# Substitutions in an antibody Fv against 7,8-dihydroneopterin aldolase

Our target is 7,8-dihydroneopterin aldolase: MDRITLTGVTAVGHHGVFDFERREGQPFVVDAVLYLDFAKAAESDDVRDTAHYGEVAQRITEWISGEPLNLIEALAVRIADSLLSEFRLEAVDVTVHKPQAPIEVPFGDVAVSVHRTRSDRRRDNADRDSSDRDNGERPAQGEAA

Our starting antibody Fv is: VH: QVQLQESGPGLVKPSETLSLTCTVSGFSISDYEWHWVRQAPGKGLEWLGVIGPLGYTKYNTPFTSRLTISVDTSKNQFSLKLSSVTAADTAVYYCARSSLDGFDHWGQGTLVTVSS VL: EIVLTQSPDFQSVTPKEKVTITCRASQSVKNYLHWYQQKPDQSPKLLIKHASTLESGIPSRFSGSGSGTDFTLTINSLEAEDAATYYCQQDLSLPFTFGQGTKLEIK

Co-folded model of the target and the binder:
């Protein structure tokens, strides 16, 4: 499948569980691979027929510098789902790097990668509907029966 | 249960601004995409626009100069403003939720009449 | 913009009959095609999502099929409560669009 690759989108974010991370921030680096069919855009030579990678980069930056999260896994999933939704992608790969993570041993980098599809969004909705149904059907024996 | 409820004036004068609010209960408004759809009397459904989790918006082409969709996360609400209205904007207005899988929740709809 | 054309515009049907409604897209929408039911003075209700997946709580007499440009909504044994207008809708690309609707009435 055709794809657009963005590498090294960098901004200061405040994600993490420690007070100093929340207060001071640190650089996060995001790579993204956008899966879409851009055959029409290749023929039309019109940016309106593809995912505008400048806008994509801007949205990634907004997620990095936005409301703090505890885990980069959560950030990666939120970026991925946001890109899928806004840019109508078939799939997206997102990697979030946290090179200054507060790890007490020597290391080079830590990163989390996710692959999200429109099918994953359908399954997430189905799981949520099942959870709601299960909660509403719990036994009268007070969660016990 | 997720519930959506439209509110706002049912009568708006020509050239003025139509303003509606959708109140969401049962889920956080930050978790989904939220849409406005309208239906002129006796006509089909027309998609107006969307607001997403970070406040990004996309509007249907005929409305890009007149339509503003906004969100107030503290009240769990999103809103529509349509400026410079005419009789052609008379319709039932619906708010709706989407998570890439169609519009699975709709408000009751509210009729807005544009008339002197 | 992707135009969705439904057929027929109107159909008068007898209870317990099989009803077929079609939706044709002006270009491929893959499987990003959804079906709604709208009864008079009510909001639309999602029936079928992603071409063929039945929404939770919808009776099994409803089914959807198709992909690409040609889609079908089927009601296998019509009930009186199914008298309504039915819409297809695509969300592959912006702007999102609806078909013009198919009105079913009971004979």
């Amino acid at each position: 499948m055709d794809r657009i690759t963005l590498t090294g989108v960098t901004a200061v974010g405040h994600h993490g569980v420690f007070d100093f991370e929340r207060r001071e921030g640190q650089p996060f680096v995001v790579d993204a691979v956008l899966y879409l069919d851009f055959a029409k855009a290749a023929e039309s030579d019109d940016v309106r027929d593809t995912a505008h990678y400048g806008e994509v980069a801007q949205r990634i930056t907004e997620w990095i510098s936005g409301e703090p999260l505890n885990l980069i896994e959560a950030l990666a999933v939120r970026i991925a789902d946001s890109l899928l939704s806004e840019f109508r992608l078939e799939a997206v790969d997102v990697t979030v790097h946290k090179p200054q993570a507060p790890i007490e041993v020597p290391f080079g980098d830590v990163a989390v990668s996710v692959h999200r599809t429109r099918s994953d969004r359908r399954r997430d909705n189905a799981d949520r509907d099942s959870s709601d149904r299960d909660n509403g059907e719990r036994p009268a024996q007070g969660e016990a029966a | 249960q997720v519930q959506l409820q439209e509110s706002g004036p049912g009568l708006v004068k020509p050239s003025e601004t139509l303003s509606l609010t959708c109140t969401v209960s049962g889920f956080s408004i930050s978790d989904y995409e939220w849409h406005w759809v309208r239906q002129a009397p006796g006509k089909g459904l027309e998609w107006l626009g969307v607001i997403g989790p970070l406040g990004y918006t996309k509007y249907n082409t005929p409305f890009t100069s007149r339509l503003t969709i906004s969100v107030d996360t503290s009240k769990n609400q999103f809103s529509l403003k349509l400026s410079s209205v005419t009789a052609a904007d008379t319709a039932v207005y619906y708010c709706a939720r989407s998570s890439l899988d169609g519009f699975d929740h709709w408000g009751q709809g509210t009729l807005v009449t544009v008339s002197s | 913009e992707i135009v969705l054309t439904q057929s027929p515009d109107f159909q008068s049907v007898t209870p317990k009959e099989k009803v077929t409604i079609t939706c044709r897209a002006s270009q491929s929408v893959k499987n990003y095609l959804h079906w709604y039911q709208q009864k008079p003075d009510q909001s639309p209700k999602l029936l079928i999502k992603h071409a063929s997946t039945l929404e939770s709580g919808i009776p099994s007499r409803f089914s959807g099929s198709g992909s690409g440009t040609d889609f079908t909504l089927t009601i296998n044994s019509l009930e009186a409560e199914d008298a309504a207008t039915y819409y297809c809708q695509q969300d592959l690309s912006l702007p999102f669009t609806f078909g013009q609707g198919t009105k079913l009435e009971i004979k």

Every structure here comes from a model, and every effect on binding is predicted from those structures rather than measured.

Mutant 1. We begin with L:D91→N, and relative to the starting design, our first baseline, predicted binding deteriorates sharply. (H: and L: mark the antibody's heavy and light chains, target residues have no prefix, and each chain is numbered sequentially.) L:D91 sits in CDR-L3, where it forms salt bridges and backbone hydrogen bonds with two target arginines, R88 in a loop and R118 in a helix. Asparagine is almost the same size but has no charge, and with it the model cannot place the antibody reliably. We can infer that the negative charge is what matters between these arginines. We keep the aspartate.

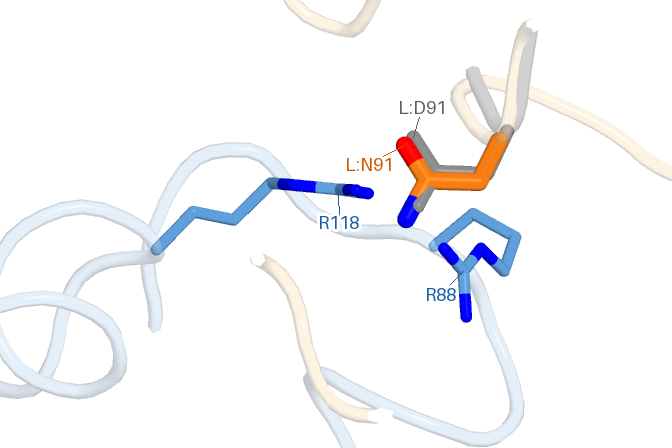
L:D91→N laid onto the earlier design's pose near R88 and R118, with the old side chain in gray, the new one in orange and target residues in blue. Dashes in these pictures mark polar contacts in a single prediction; the description keeps to bonds found in a majority of the models.

Mutant 2. Given H:Y32→R, in CDR-H1, the model expects improved binding. The tyrosine lies against R128 and hydrogen-bonds to it. The arginine instead rests against N125, makes a hydrogen bond there and forms a salt bridge with D129, which also gains H:R97 as a partner. There are apparent costs: H:R32 is near the positive R121 and R128, H:D104 approaches the negative D129, and H:F27 loses its contact with R128. The new interactions at N125 and D129 seem to outweigh them, and this mutant becomes the baseline.

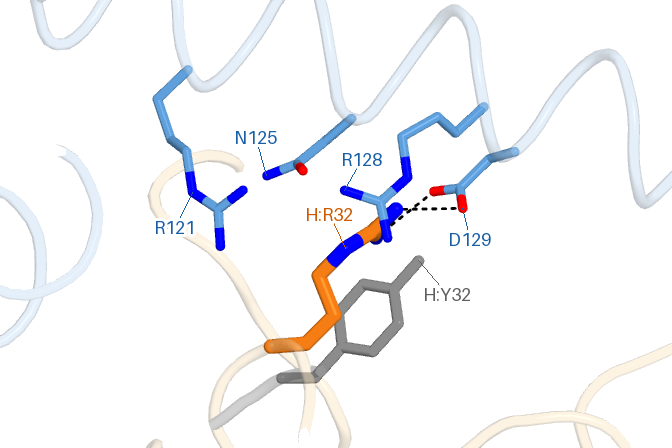
H:Y32→R with target residues R121, N125, R128 and D129.

Mutant 3. Now take H:Y56→F, H:S99→T and L:L92→Q together; their computed consequence for complex formation is a large loss. In CDR-H2, the phenylalanine still lies against E86, as the tyrosine does. In CDR-H3, the serine's packing and backbone hydrogen bond with N125 disappear, and the threonine only grazes R118. In CDR-L3, either residue makes only faint contact. H:D31 and H:R32 pick up contacts with R121, but the salt bridges from H:R32 to D129 and from H:K58 to E55 are gone. A looser hold around N125 and D129 is a plausible cause, though we cannot blame any one substitution. We carry none forward.

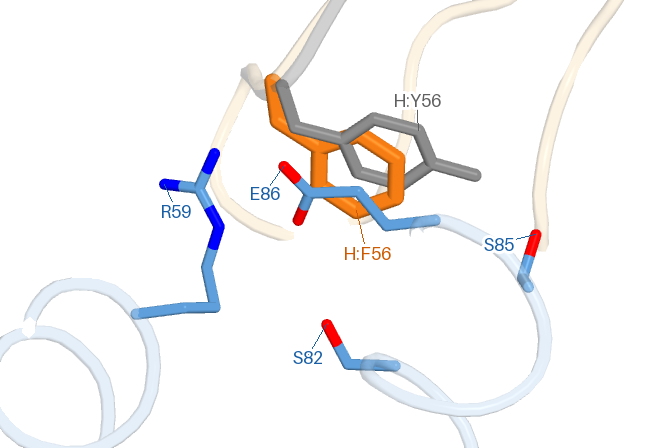
H:Y56→F with target residues R59, S82, S85 and E86.

Mutant 4. Introducing L:K49→Q into the antibody leaves its predicted affinity about the same. This framework lysine has no lasting contact with the target, and the glutamine just brushes R122. Elsewhere, H:L100 gains packing against L84 and a backbone hydrogen bond to R118. You might expect that removing a positive charge near an arginine would help, but this position appears too peripheral to matter much. The baseline keeps its lysine.

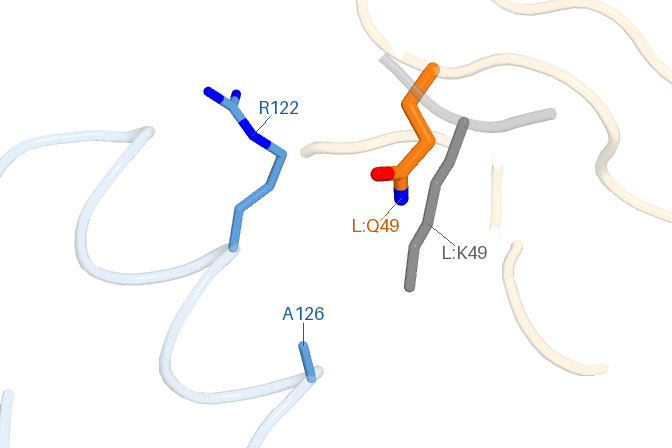
L:K49→Q with target residues R122 and A126.

Mutant 5. With H:L54→D, in CDR-H2, predicted binding improves relative to the baseline. The leucine rests against E62 and W63. The aspartate keeps the contact with W63 and adds a hydrogen bond to S82, on a target helix. Meanwhile H:R32 is no longer close to the like charge of R121, and H:E33 loses its packing against S85. The gain may come from the new hydrogen bond, or simply from having a smaller side chain here. Our baseline now carries both H:Y32→R and H:L54→D.

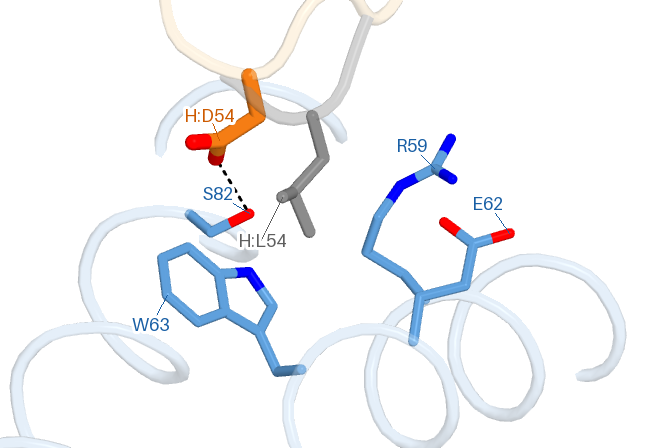
H:L54→D with target residues R59, E62, W63 and S82.

Mutant 6. Given H:D31→R, H:R32→E and H:T57→I, the model expects essentially unaltered binding. The pose nevertheless shifts as two neighbors in CDR-H1 exchange charges. Where H:D31 pairs with R128, H:R31 pairs with D81 and lies against the like-charged R78. H:E32 gives up the arginine's contacts with N125 and D129 for a salt bridge to R121. In CDR-H2, neither H:T57 nor H:I57 engages the target consistently. H:E33 and H:P53 gain contacts with S85, while H:K58 loses its salt bridge and H:S99 its backbone hydrogen bond. It looks like an even trade between two arrangements, and the baseline stands.

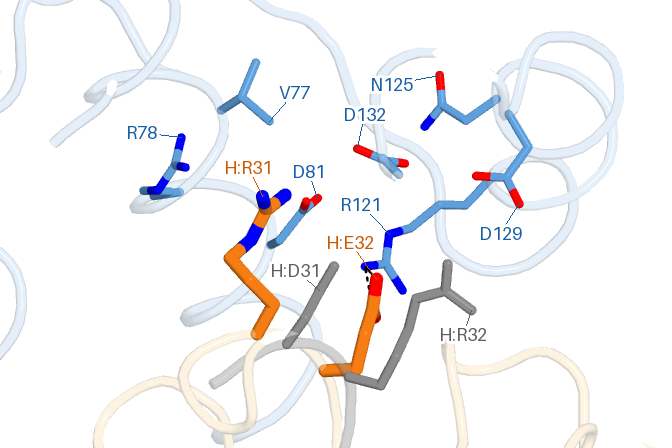
H:R32→E and H:D31→R with target residues including R78, D81, R121, N125 and D129.

Mutant 7. Next come H:Y56→K, L:Y32→R and L:H50→F, and the predicted consequence is a large loss of binding. In the baseline, H:Y56 lies across S85 and E86. L:Y32, in CDR-L1, hydrogen-bonds to the strand residue E90 and sits against both E90 and R118. L:H50, in CDR-L2, meets R122 through packing and a hydrogen bond. The mutant yields no trustworthy bound structure, so we have no new contacts to read. Losing these polar rings could be costly, as could a positive charge beside R118, but the effects cannot be separated. We discard all three substitutions.

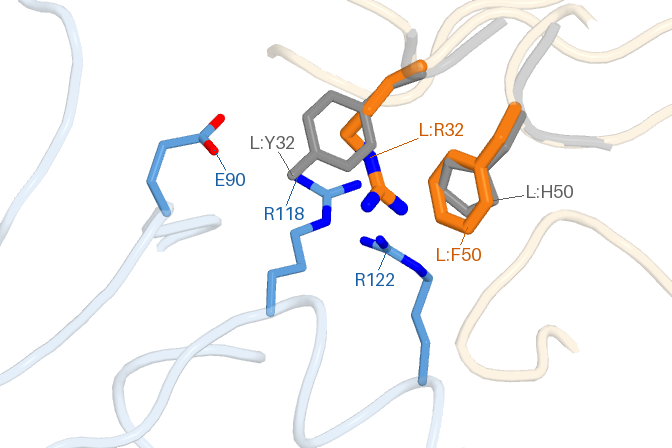
L:Y32→R and L:H50→F laid onto the earlier design's pose, with target residues E90, R118 and R122.

Mutant 8. Introducing L:F96→M, in CDR-L3, leaves the computed affinity roughly unchanged. The phenylalanine ring rests against R88, whereas methionine makes only glancing contact. An aromatic ring can be a good partner for arginine, but this one seems dispensable, perhaps because H:E33 and L:D91 already hold R88 through salt bridges. The baseline is unchanged.

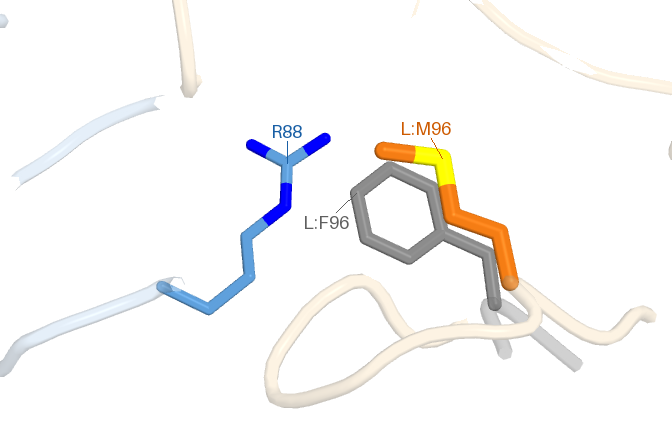
L:F96→M with target residue R88.

Mutant 9. For H:D31→R alone, predicted binding deteriorates greatly relative to the baseline. The aspartate forms a salt bridge with R128, and once it becomes arginine, the model finds no convincing placement for the antibody. In the baseline pose, this reversal would presumably turn attraction into repulsion. Recall that mutant 6 tolerates the same substitution alongside others and in a shifted pose, so its effect depends on context. We stay with the baseline.

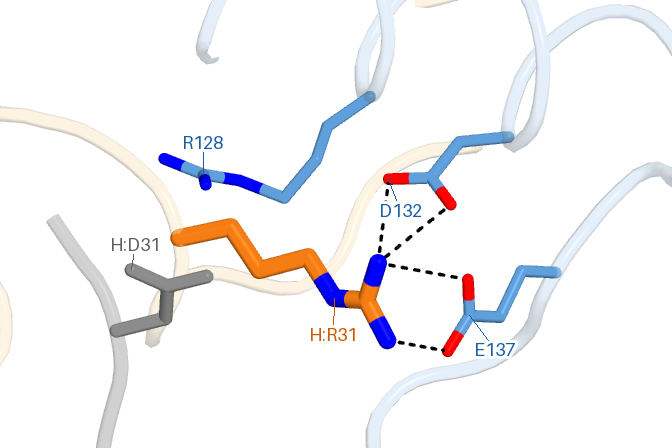
H:D31→R with target residues R128, D132 and E137.

Mutant 10. Given H:R32→E alone, the model expects greatly diminished binding. The arginine hydrogen-bonds to N125, including its backbone, and pairs with D129; with glutamate, the bound arrangement becomes uncertain. A carboxylate would face D129 and sit beside the acidic H:D31, which is probably unfavorable. Notice that the two CDR-H1 reversals are each damaging alone, yet about neutral when combined with each other and H:T57→I. Their effects do not simply add. We keep H:R32.

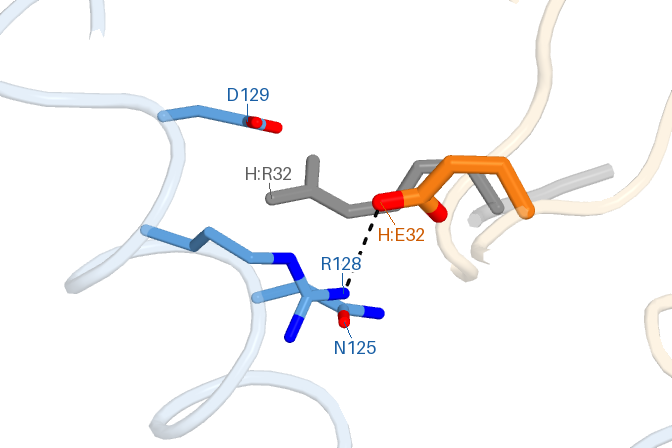
H:R32→E with target residues N125, R128 and D129.

Mutant 11. We move one residue along CDR-H1 to H:E33→T, whose modelled effect on complex formation is a large loss. The glutamate makes a salt bridge with R88. Threonine is shorter and neutral, and the model can no longer settle on a complex. Together with mutant 1, this suggests that the acids meeting R88, one from each chain, anchor the interface. The glutamate stays.

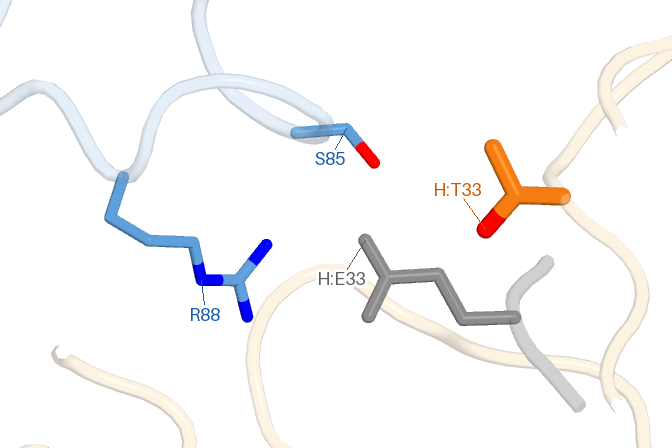
H:E33→T with target residues S85 and R88.

Mutant 12. Introducing L:L92→D into CDR-L3 leaves predicted affinity about where it is. In the baseline, the leucine has a backbone hydrogen bond to R118. The aspartate loses that bond and lies near the like charge of E90. Both changes look unfavorable, so the contacts do not explain the neutral result. We retain the leucine.

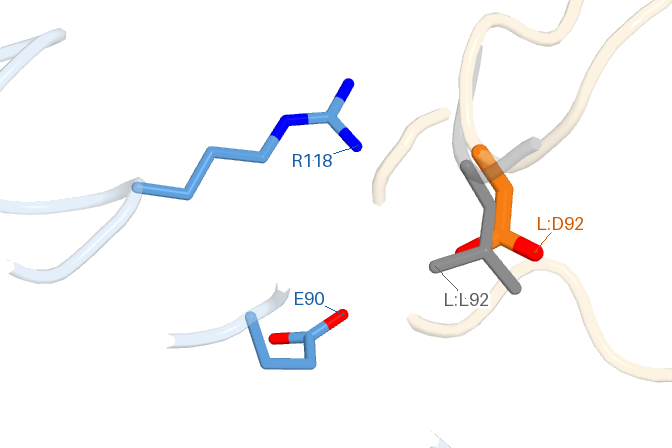
L:L92→D with target residues E90 and R118.

Mutant 13. With H:R97→K, in CDR-H3, computed binding deteriorates relative to the baseline. Both residues form a salt bridge with D129, and H:S99 even gains a hydrogen bond to that aspartate, so the contacts offer no clear reason. Arginine's flat guanidinium group may engage the carboxylate with better geometry than lysine's amine, but that is conjecture. We keep the arginine.

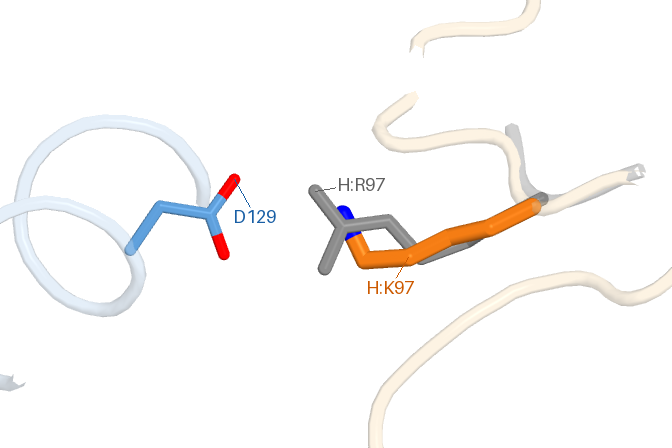
H:R97→K with target residue D129.

Mutant 14. Given H:D31→R, H:D54→G and L:F96→L, the model expects improved binding. The pose shifts. H:R31 gives up the aspartate's bridge to R128 and makes a backbone hydrogen bond to R121, although it lies near the positive R78. H:G54 loses the hydrogen bond to S82 and only skims W63, and L:L96 has little of the phenylalanine's contact with R88. Elsewhere, H:E33 gains packing and a hydrogen bond with S85, and H:R32 exchanges R128 for R121 as its like-charged neighbor. H:K58 loses its bridge to E55, and L:L92 its backbone bond to R118. Perhaps the smaller side chains let the antibody settle into a pose that accommodates H:R31, but no single substitution can take the credit. All three enter the baseline.

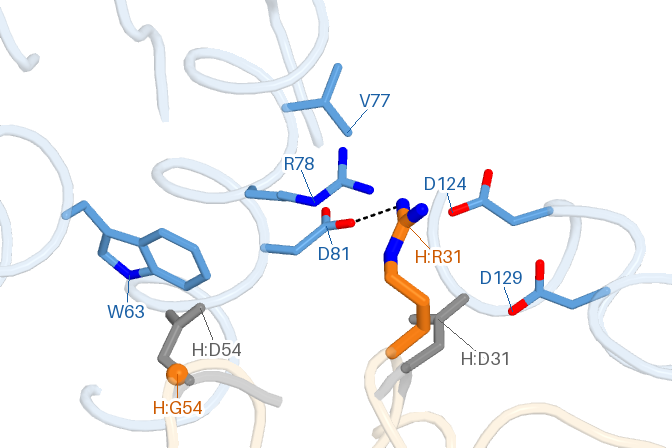
H:D31→R and H:D54→G, with the old binder laid onto the new pose near target residues W63, V77, R78, D81, D124 and D129.

Mutant 15. Consider H:F27→V, H:E33→S and L:L96→Y; their predicted consequence for complex formation is a large loss. In the baseline, H:F27 of CDR-H1 lies against D129, H:E33 engages both S85 and R88, and L:L96 lightly brushes R88. The model gives no dependable structure for this mutant's complex. Losing the glutamate is the leading suspect, given mutant 11, although the smaller valine or the bulkier tyrosine may contribute. We adopt none of them.

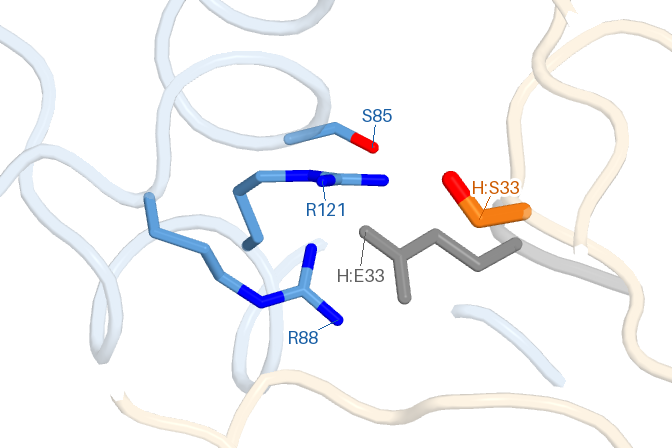
H:E33→S laid onto the earlier design's pose, with target residues S85, R88 and R121.

The best design overall is therefore mutant 14, which is predicted to bind far better than the starting antibody and has a confidently modelled interface. Relative to the start, it carries H:D31→R, H:Y32→R, H:L54→G and L:F96→L.

Here is its sequence: VH: QVQLQESGPGLVKPSETLSLTCTVSGFSISRREWHWVRQAPGKGLEWLGVIGPGGYTKYNTPFTSRLTISVDTSKNQFSLKLSSVTAADTAVYYCARSSLDGFDHWGQGTLVTVSS VL: EIVLTQSPDFQSVTPKEKVTITCRASQSVKNYLHWYQQKPDQSPKLLIKHASTLESGIPSRFSGSGSGTDFTLTINSLEAEDAATYYCQQDLSLPLTFGQGTKLEIK

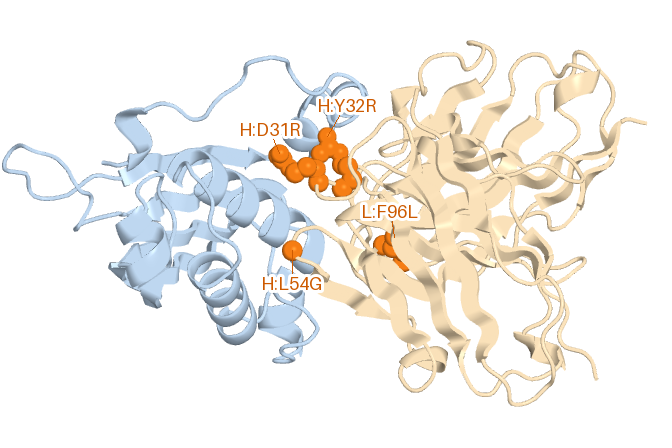
The whole final complex, with the target in pale blue, the binder in pale orange and the side chains that differ from the start as orange spheres.

So what does this target want from a binder? Above all, the predictions favor acidic side chains at H:E33 and L:D91, facing R88 and, for L:D91, R118 as well. Around them, the final model has H:L100 lying against L84, S85, R88, R118 and R121, with H:P53 against S82 and S85. Two tyrosines combine packing with hydrogen bonds, H:Y56 at S85 and L:Y32 at E90, while H:D101 pairs with R122 and L:K30 with D37. None of these surrounding residues is varied alone, so their individual importance is less certain.

The predictions also favor arginine at H:32, arginine over lysine at H:97, and something smaller than leucine at H:54, either aspartate or, in combination with other substitutions, glycine. L:49, L:92 and L:96 tolerate the single substitutions we have seen. What the predictions tell us to avoid is neutralizing either anchoring acid, or reversing the charge at H:31 or H:32 in isolation. Arginine at H:31 is accommodated only alongside other substitutions and a shifted pose, so judge the charges in that loop together with the rest of the interface.